# Nanobody design against a cupin domain-containing protein

Target, a cupin domain-containing protein from Alphaproteobacteria: MVVASRSGAKLNMNIAALKEKLAADGFREIDVLEWEADRFNETHSHPYTARAYILSGTLTVDCGTEATTCGKGDEFTLEPNIPHTERAGPEGVKFVFGIKR

Starting binder, a nanobody (VHH) of 124 residues: QVQLVESGGGLVQAGGSLRLSCAASRRNIYRYAIAWFRQAPGKEREFVAKIEWIPEITTYGDSVKGRFTISRDNAEYLVYLQMDSLKPEDTAVYYCAALRSKKLTVDESDFEYWGQGTQVTVSS

The predicted pose of the binder on its target:
């Protein structure tokens, strides 16, 4: 299974609609986050599914065997308990996220 | 605006343990990192520990690493600092602080909101 995935289809960037979609898909703790340029979250894992919709900038998630870079309009999903790193791109990243426990 | 309230301070003998709590008052907690700082009499305020919410990332000051553990309770909007193997040098006022979770920093000048502090006294 791909531990991080990206939808190929461009998404509607309406934040309220994205939050509603996350909630309808069973995600909770939904909010908008913004990370500064080059922020690097060192290796970690979590016991929940994480899903994010990129509103601006880029986010690279590296699971050791594969690295995925998502930009504006992309969806990112990470399965539980997979060690990974995260890096915001040179313009930072802004995204809507949710978690499913 | 984020309101922060510390509790759990007190007097303890060296080698003992205490747990501090920081209660946050805002529903947008995921936008903030929560940290503990401390200030002993006549000294500069010192970084102790920080926790990011999403993803959960913990950072510790060198002087407390291995003895202190920061954790959180998302349902109650609480952040805990478990302090074990306490030393007289840990005597200080402990402050809970918050900043927007944009950059990973331990510099106190970057923290936007501060609690009033709780006293921890470790007797030898």
């Amino acid at each position: 299974m791909v531990v991080a995935s990206r939808s190929g289809a461009k998404l509607n960037m309406n934040i309220a609609a994205l939050k509603e979609k996350l909630a309808a898909d069973g995600f909770r703790e939904i909010d908008v986050l913004e990370w500064e340029a080059d922020r690097f979250n060192e290796t970690h894992s979590h016991p929940y599914t994480a899903r994010a919709y990129i509103l601006s900038g880029t986010l690279t998630v590296d699971c050791g065997t594969e690295a995925t870079t998502c930009g504006k309009g992309d969806e990112f999903t990470l399965e539980p308990n997979i060690p990974h790193t995260e890096r915001a791109g040179p313009e930072g990243v802004k995204f809507v996220f949710g978690i499913k426990r | 605006q984020v309101q922060l309230v510390e509790s759990g301070g007190g007097l303890v003998q060296a080698g003992g343990s205490l747990r501090l709590s920081c209660a946050a008052s805002r529903r947008n907690i995921y936008r903030y990192a929560i940290a503990w700082f401390r200030q002993a009499p006549g000294k500069e305020r010192e970084f102790v520990a920080k926790i990011e919410w999403i993803p959960e990332i913990t950072t510790y000051g060198d002087s407390v690493k291995g003895r202190f553990t920061i954790s959180r309770d998302n349902a109650e909007y609480l952040v805990y600092l478990q302090m074990d193997s306490l030393k007289p040098e840990d005597t200080a006022v402990y402050y809970c602080a918050a900043l927007r979770s944009k950059k990973l920093t331990v510099d106190e000048s970057d923290f936007e909101y501060w609690g009033q502090g709780t006293q921890v006294t470790v007797s030898s």

The site combines acidic target residues (E29, D31, E34, E36), hydrophobic ones (L33, W35, F97, I99) and the basic R39. The binder's CDR1 lies against target E29, D31 and F97. CDR2 covers the hydrophobic group and target N41 and H44, with binder E52 forming a salt bridge to target R39. CDR3 runs along target E34 to E36 and also meets R39.

All structures and binding effects here are computed, and none is measured. Numbering is sequential along each chain and follows no antibody scheme. Each round makes its replacements in the parent, the best design up to that point, and is compared with it.

## Round 1: S101W

With S101W, the predicted association of the binder with the target deteriorates sharply. In the parent, this CDR3 serine hydrogen-bonds to target R39, and there are backbone hydrogen bonds to target W35 and R39. The variant has no reliable pose to inspect, but an indole is plausibly too bulky for a position held so close to the target.

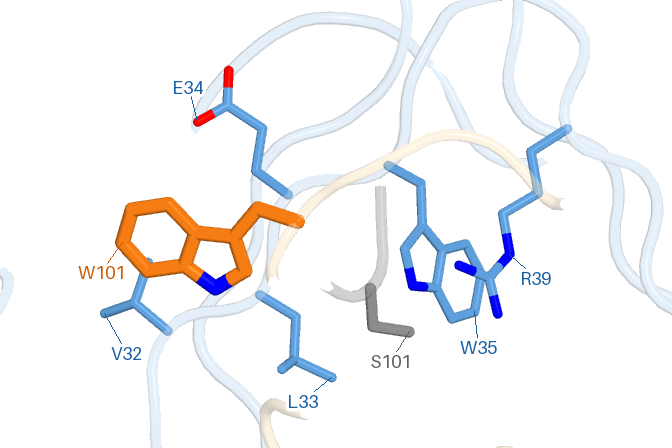
S101W beside target L33, E34, W35 and R39, with the old side chain in gray, the new one in orange and target residues in blue. Here and below, any dashes link polar atoms that lie close in one sampled model; a bond that most other predictions lack is treated as absent in the text.

## Round 2: S101R

Predicted binding after S101R is greatly reduced, and no convincing complex emerges. Arginine is far longer than serine and would put a positive charge near target R39, the serine's hydrogen-bond partner. Crowding and repulsion are both possible causes.

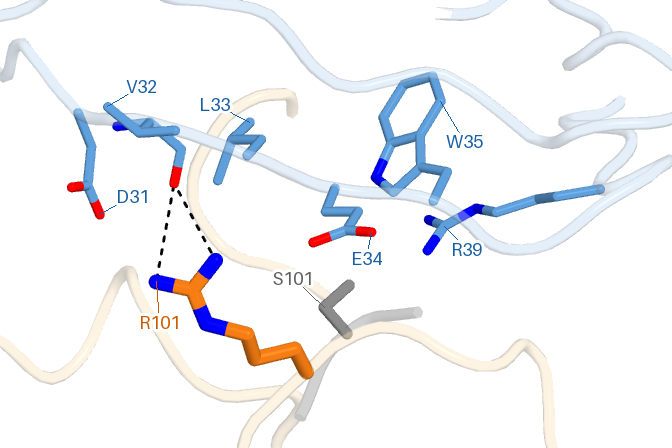
S101R with target D31 to W35 and R39.

## Round 3: P55S, K102V and K103E

What P55S, K102V and K103E together do to modelled binding is reduce it severely. In the parent, P55 of CDR2 rests against target W35, N41 and H44. In CDR3, K102 forms a salt bridge with target E34, and K103 lies against target E36. The variant, which cannot be placed reliably, removes both positive charges from beside these glutamates and adds a negative one. That looks unfavorable, though no single replacement can be blamed.

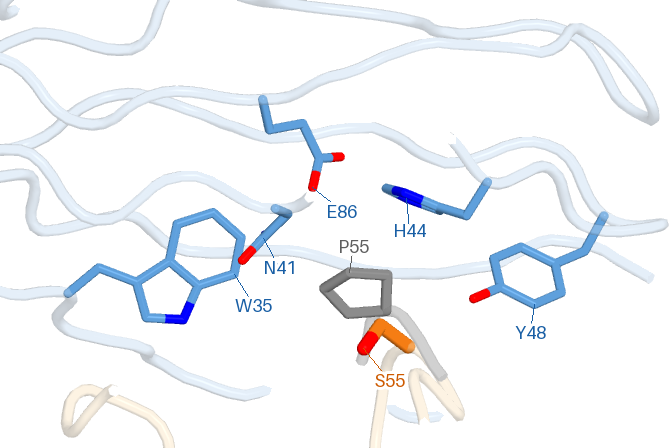
P55S, laid onto the parent's pose, near target W35, N41, H44, Y48 and E86.

## Round 4: E52Q, I57Q and S101Y

With E52Q, I57Q and S101Y, the computed association becomes much weaker and the pose is uncertain. Glutamine at 52 cannot keep the salt bridge to target R39, and glutamine at 57 replaces an isoleucine that touches target N41. Tyrosine puts another large ring at 101. Both binder side chains that make polar contacts with R39 change at once, so their effects cannot be separated.

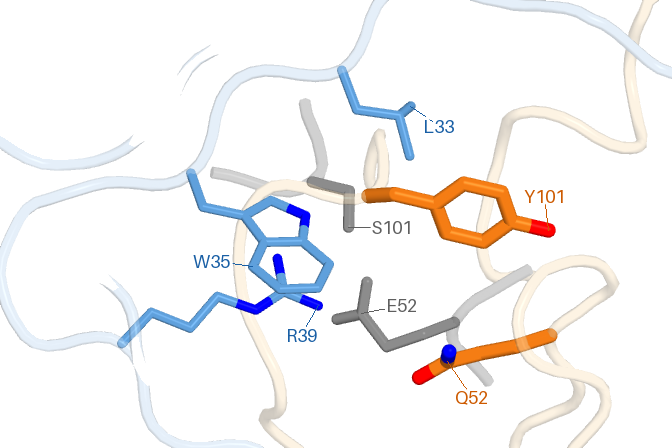
S101Y and E52Q with target L33, W35 and R39.

## Round 5: K102E

Binding after K102E is predicted to be reduced. Binder residue 102 still lies against target E34 and keeps its backbone-to-backbone hydrogen bond with target E36, but the salt bridge to E34 becomes a close approach of like charges. Binder S101 also loses its hydrogen bond to target R39. Repulsion from E34 is the likely cost.

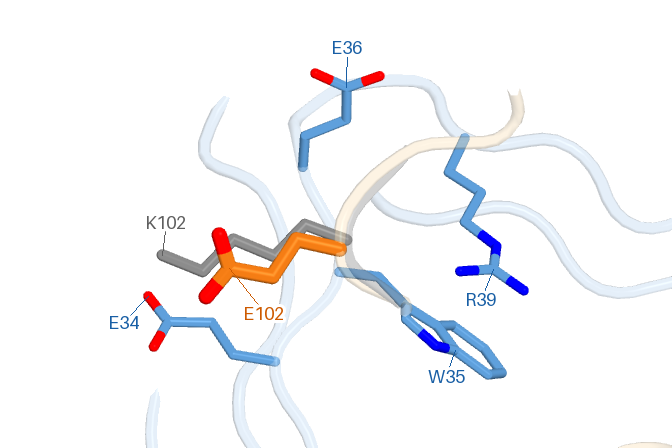
K102E beside target E34, W35, E36 and R39.

## Round 6: K102Y

Relative to the parent, K102Y improves predicted binding. The salt bridge to target E34 goes, but the tyrosine lies across target E34, W35 and E36, where the lysine packed only against E34. The backbone bond to E36 stays. Broad contact from a neutral ring appears to be worth more here than the charge pair. This variant becomes the parent.

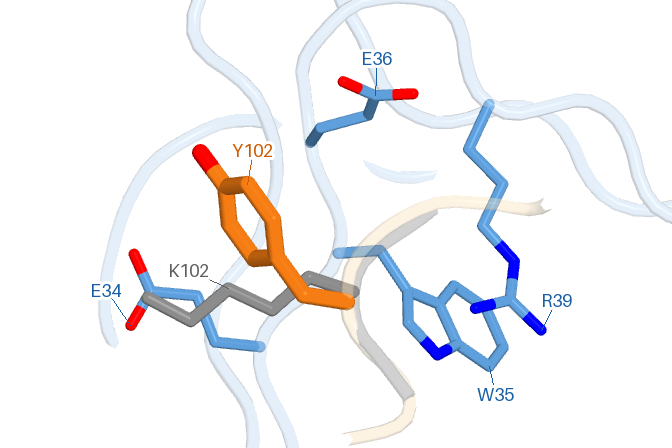
K102Y beside target E34, W35, E36 and R39.

## Round 7: Y30F, R31A and Y102T

With Y30F, R31A and Y102T, the modelled association falls off steeply. Binder F30 keeps the contact with target E29 but loses target F97. Binder A31 only grazes target D31 to L33, where the arginine had packing and a salt bridge to D31. Binder T102 holds target E34 and the backbone bond to E36 but no longer covers W35 and E36. Each position gives something up, and their shares of the loss are unknown.

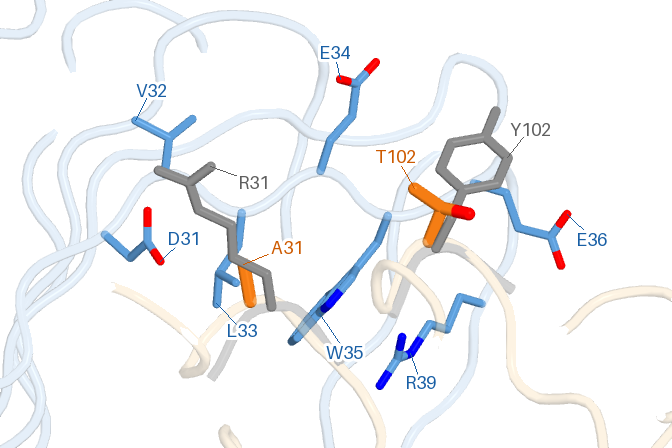
Y102T and R31A with target D31 to E36 and R39.

## Round 8: P55R

Predicted binding after P55R is much reduced, with no dependable pose. The compact proline sits against target W35, N41 and H44. A long, charged side chain may be hard to fit with the rest of this parent unchanged, particularly with target R39 nearby.

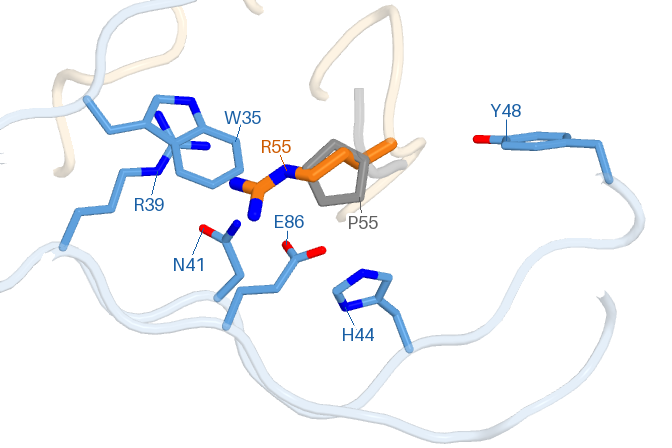
P55R, laid onto the parent's pose, among target W35, R39, N41, H44, Y48 and E86.

## Round 9: S101E

What S101E does to computed binding is weaken it greatly. A carboxylate could in principle replace the serine's hydrogen bond to target R39 with a salt bridge, yet the variant settles into no clear pose. Glutamate may simply be too long for the space.

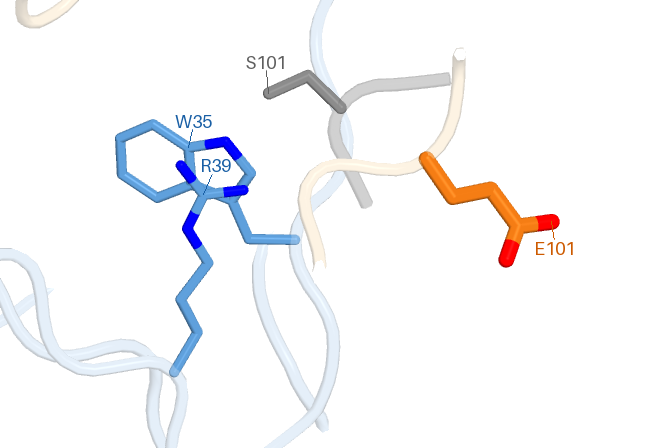
S101E, laid onto the parent's pose, next to target W35 and R39.

## Round 10: D110E

With D110E, the predicted association seems to hold. Neither side chain at this CDR3 position makes a lasting contact with the target, and the charge is the same, so little change is expected. The parent keeps D110.

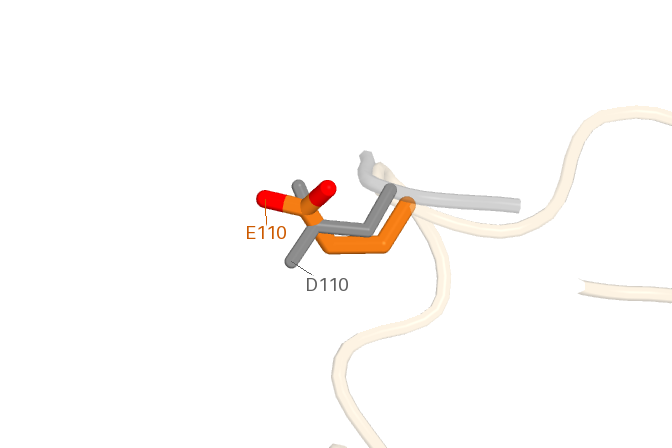
D110E, with no target residue near enough to be drawn.

## Round 11: P55R, S101E and L104H

Modelled binding after P55R, S101E and L104H is far poorer, and the binder has no well-defined placement. The parent's contacts at stake are P55 with target W35, N41 and H44, and both S101 and L104 with target R39. The first two replacements each fare badly alone, so this says little about histidine at 104.

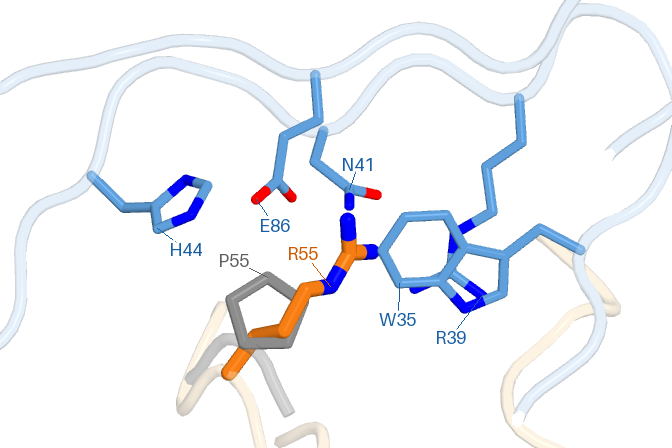
P55R from this variant, laid onto the parent's pose, with target W35, R39, N41, H44 and E86.

## Round 12: Y102H

Relative to the parent, Y102H lowers predicted binding by a wide margin. Histidine keeps the backbone bond to target E36 but none of the tyrosine's packing on target E34, W35 and E36. Binder W53 gains a contact with target L33, while binder Y30 loses target F97 and binder S101 loses its hydrogen bond to R39. The smaller, more polar ring seems unable to cover the same surface.

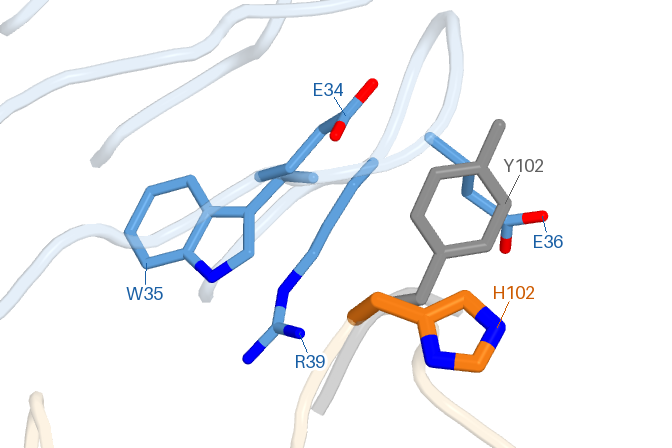
Y102H beside target E34, W35, E36 and R39.

## Round 13: Y30N

With Y30N, the computed association deteriorates. The binder's tyrosine rests on target E29 and F97, whereas asparagine only brushes target E29 and D31. A short, neutral side chain probably has too little reach to engage this patch.

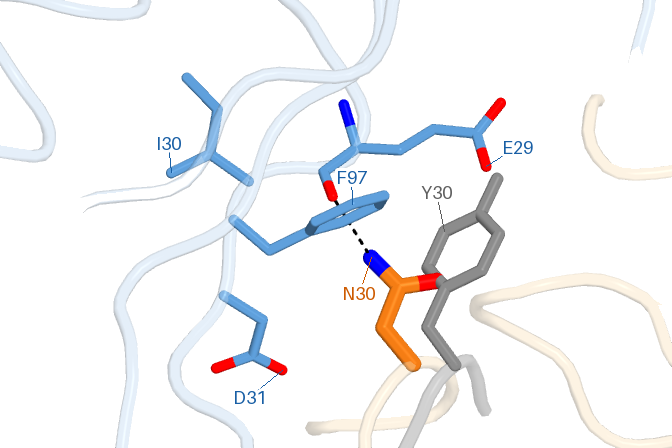
Y30N near target E29, I30, D31 and F97.

## Round 14: K103Y

Binding after K103Y is predicted to be greatly reduced. The lysine lies along target E36, while the tyrosine hardly meets target E36 or R39. Binder L104 gains a backbone hydrogen bond to E36, but binder P55 loses target N41 and binder S101 loses its hydrogen bond to R39. A flexible, positive side chain appears to suit this acidic neighbor better than a ring does.

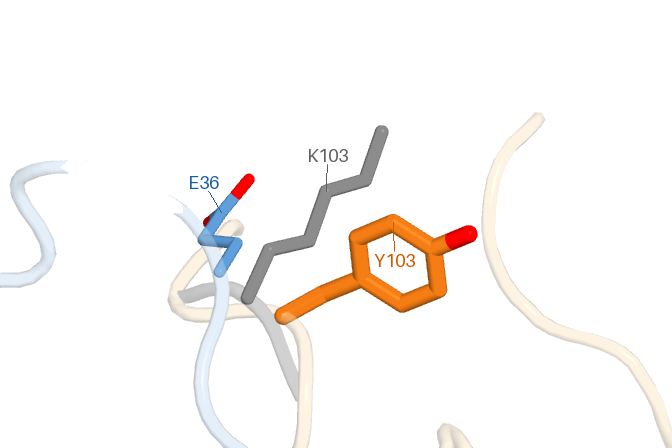
K103Y next to target E36.

## Round 15: P55R, S101D and L104H

What P55R, S101D and L104H together do to predicted binding is improve it. Binder R55 lies against target L33, W35 and F97, forms a salt bridge with target E86, and makes a hydrogen bond to target H44 and a backbone one to Y48. It also comes close to the like-charged target R39. Binder D101 holds R39 through a salt bridge and a backbone hydrogen bond. Binder H104 keeps the leucine's contact with R39 and adds a hydrogen bond to target E42.

Elsewhere, binder I54 gains target E29 and I30, and binder E56 pairs with target R101. Binder Y30 loses target F97, and binder I57 loses target N41.

The variant differs from that of round 11 only in having aspartate instead of glutamate at 101, so the shorter acid matters in this setting. It may also offset the charge of target R39 enough to admit R55, which fares badly alone. The separate contributions of R55 and H104 are unknown. All three replacements carry forward into the new parent.

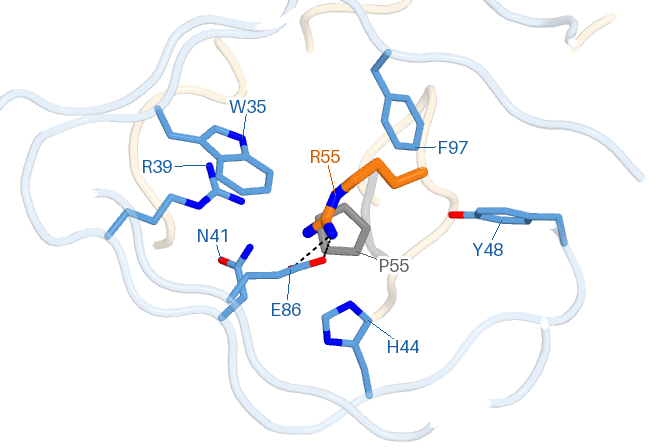
P55R among target W35, R39, N41, H44, Y48, E86 and F97.

## Round 16: R55Y

With R55Y, the modelled association deteriorates badly and no credible pose remains. Tyrosine might pack against target L33, W35 and F97, but it cannot reproduce the salt bridge to target E86. The arginine's flexible stem and charged tip probably both help it fit in this parent.

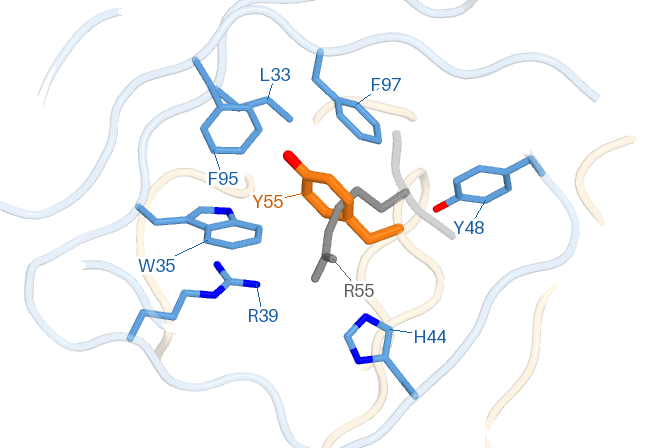
R55Y with target L33, W35, R39, H44, Y48, F95 and F97.

## Round 17: K103Y

Predicted binding after K103Y, now made in the newer parent, is again much reduced. This time the complex cannot be modelled with confidence. The lysine still lies against target E36 in the parent, and the added contacts elsewhere apparently do not compensate for replacing it.

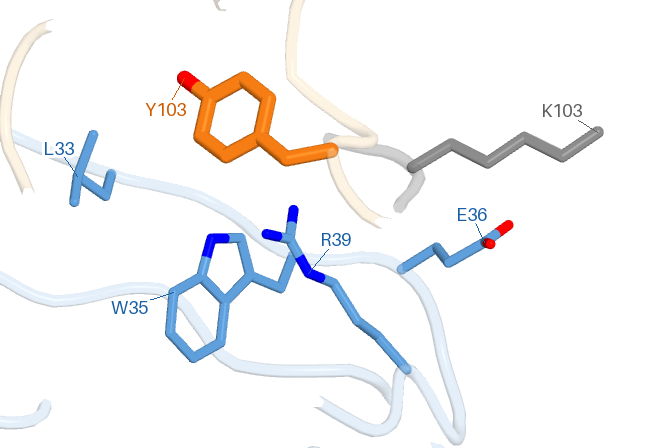
K103Y, laid onto the parent's pose, with target L33, W35, E36 and R39.

## Round 18: R31D

Relative to the parent, R31D cuts computed binding sharply and leaves the pose unresolved. The binder's R31 packs against target D31, forms a salt bridge with it and hydrogen-bonds to the backbone of target V32. Aspartate would set one acid against another and cannot donate that hydrogen bond, which may explain the loss.

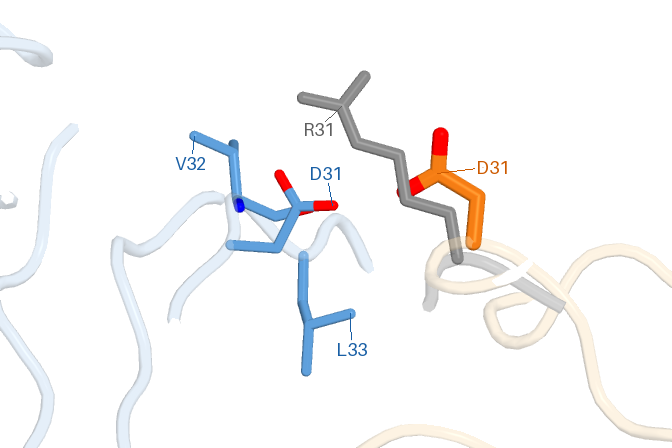
R31D, laid onto the parent's pose, beside target D31, V32 and L33.

## Round 19: Y30R

With Y30R, the predicted association improves. The binder's tyrosine only rests against target E29 and D31, whereas arginine forms salt bridges with both. Binder I57 gains a contact with target H46, and framework N74 gains a hydrogen bond to target E29. Binder R31 stops packing on target D31, and binder I54 leaves target E29 and I30. A long, positive side chain seems well matched to this pair of acids, and the replacement is kept.

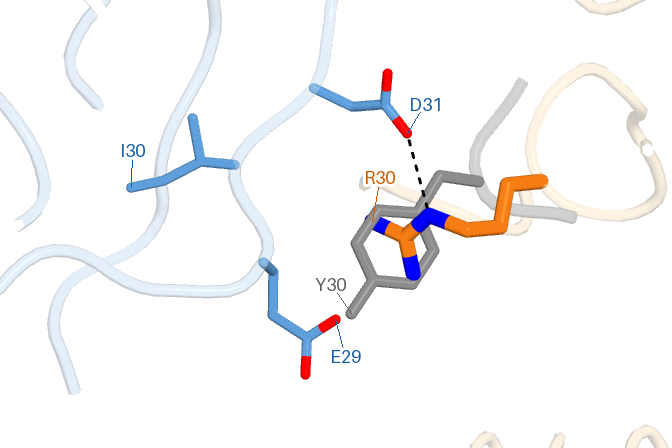
Y30R beside target E29, I30 and D31.

## The final design

The best design overall is the round 19 variant, which carries Y30R, P55R, S101D, K102Y and L104H. It is predicted to bind far better than the starting nanobody, and its interface is modelled with confidence.

Final sequence: QVQLVESGGGLVQAGGSLRLSCAASRRNIRRYAIAWFRQAPGKEREFVAKIEWIREITTYGDSVKGRFTISRDNAEYLVYLQMDSLKPEDTAVYYCAALRDYKHTVDESDFEYWGQGTQVTVSS

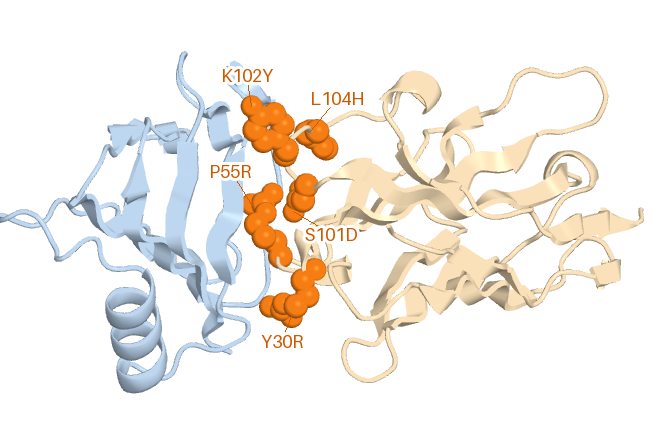
The whole final complex, with the target in pale blue, the binder in pale orange and the side chains that differ from the start as orange spheres.

## What the target wants from a binder

The predictions favor arginine at binder position 30, facing target E29 and D31. They also favor keeping arginine at 31, although it is not among the final model's steady contacts. A short neutral residue at 30 or an acid at 31 is unfavorable.

Around target R39, they favor binder E52 and a short side chain at 101. The best arrangement has D101 together with R55, which crosses target L33, W35 and F97 to reach E86, and H104, which meets target R39 and E42. These three are best treated as a set, since R55 fares badly without D101. Tyrosine at 55 is disfavored, as are tryptophan, arginine and glutamate at 101. In the final model, binder I54 and I57 add packing, and binder E56 pairs with target R101.

Along target E34 to E36, the predictions favor tyrosine at binder 102, with its backbone bond to E36, and lysine at 103. Glutamate or histidine at 102 and tyrosine at 103 are replacements to avoid.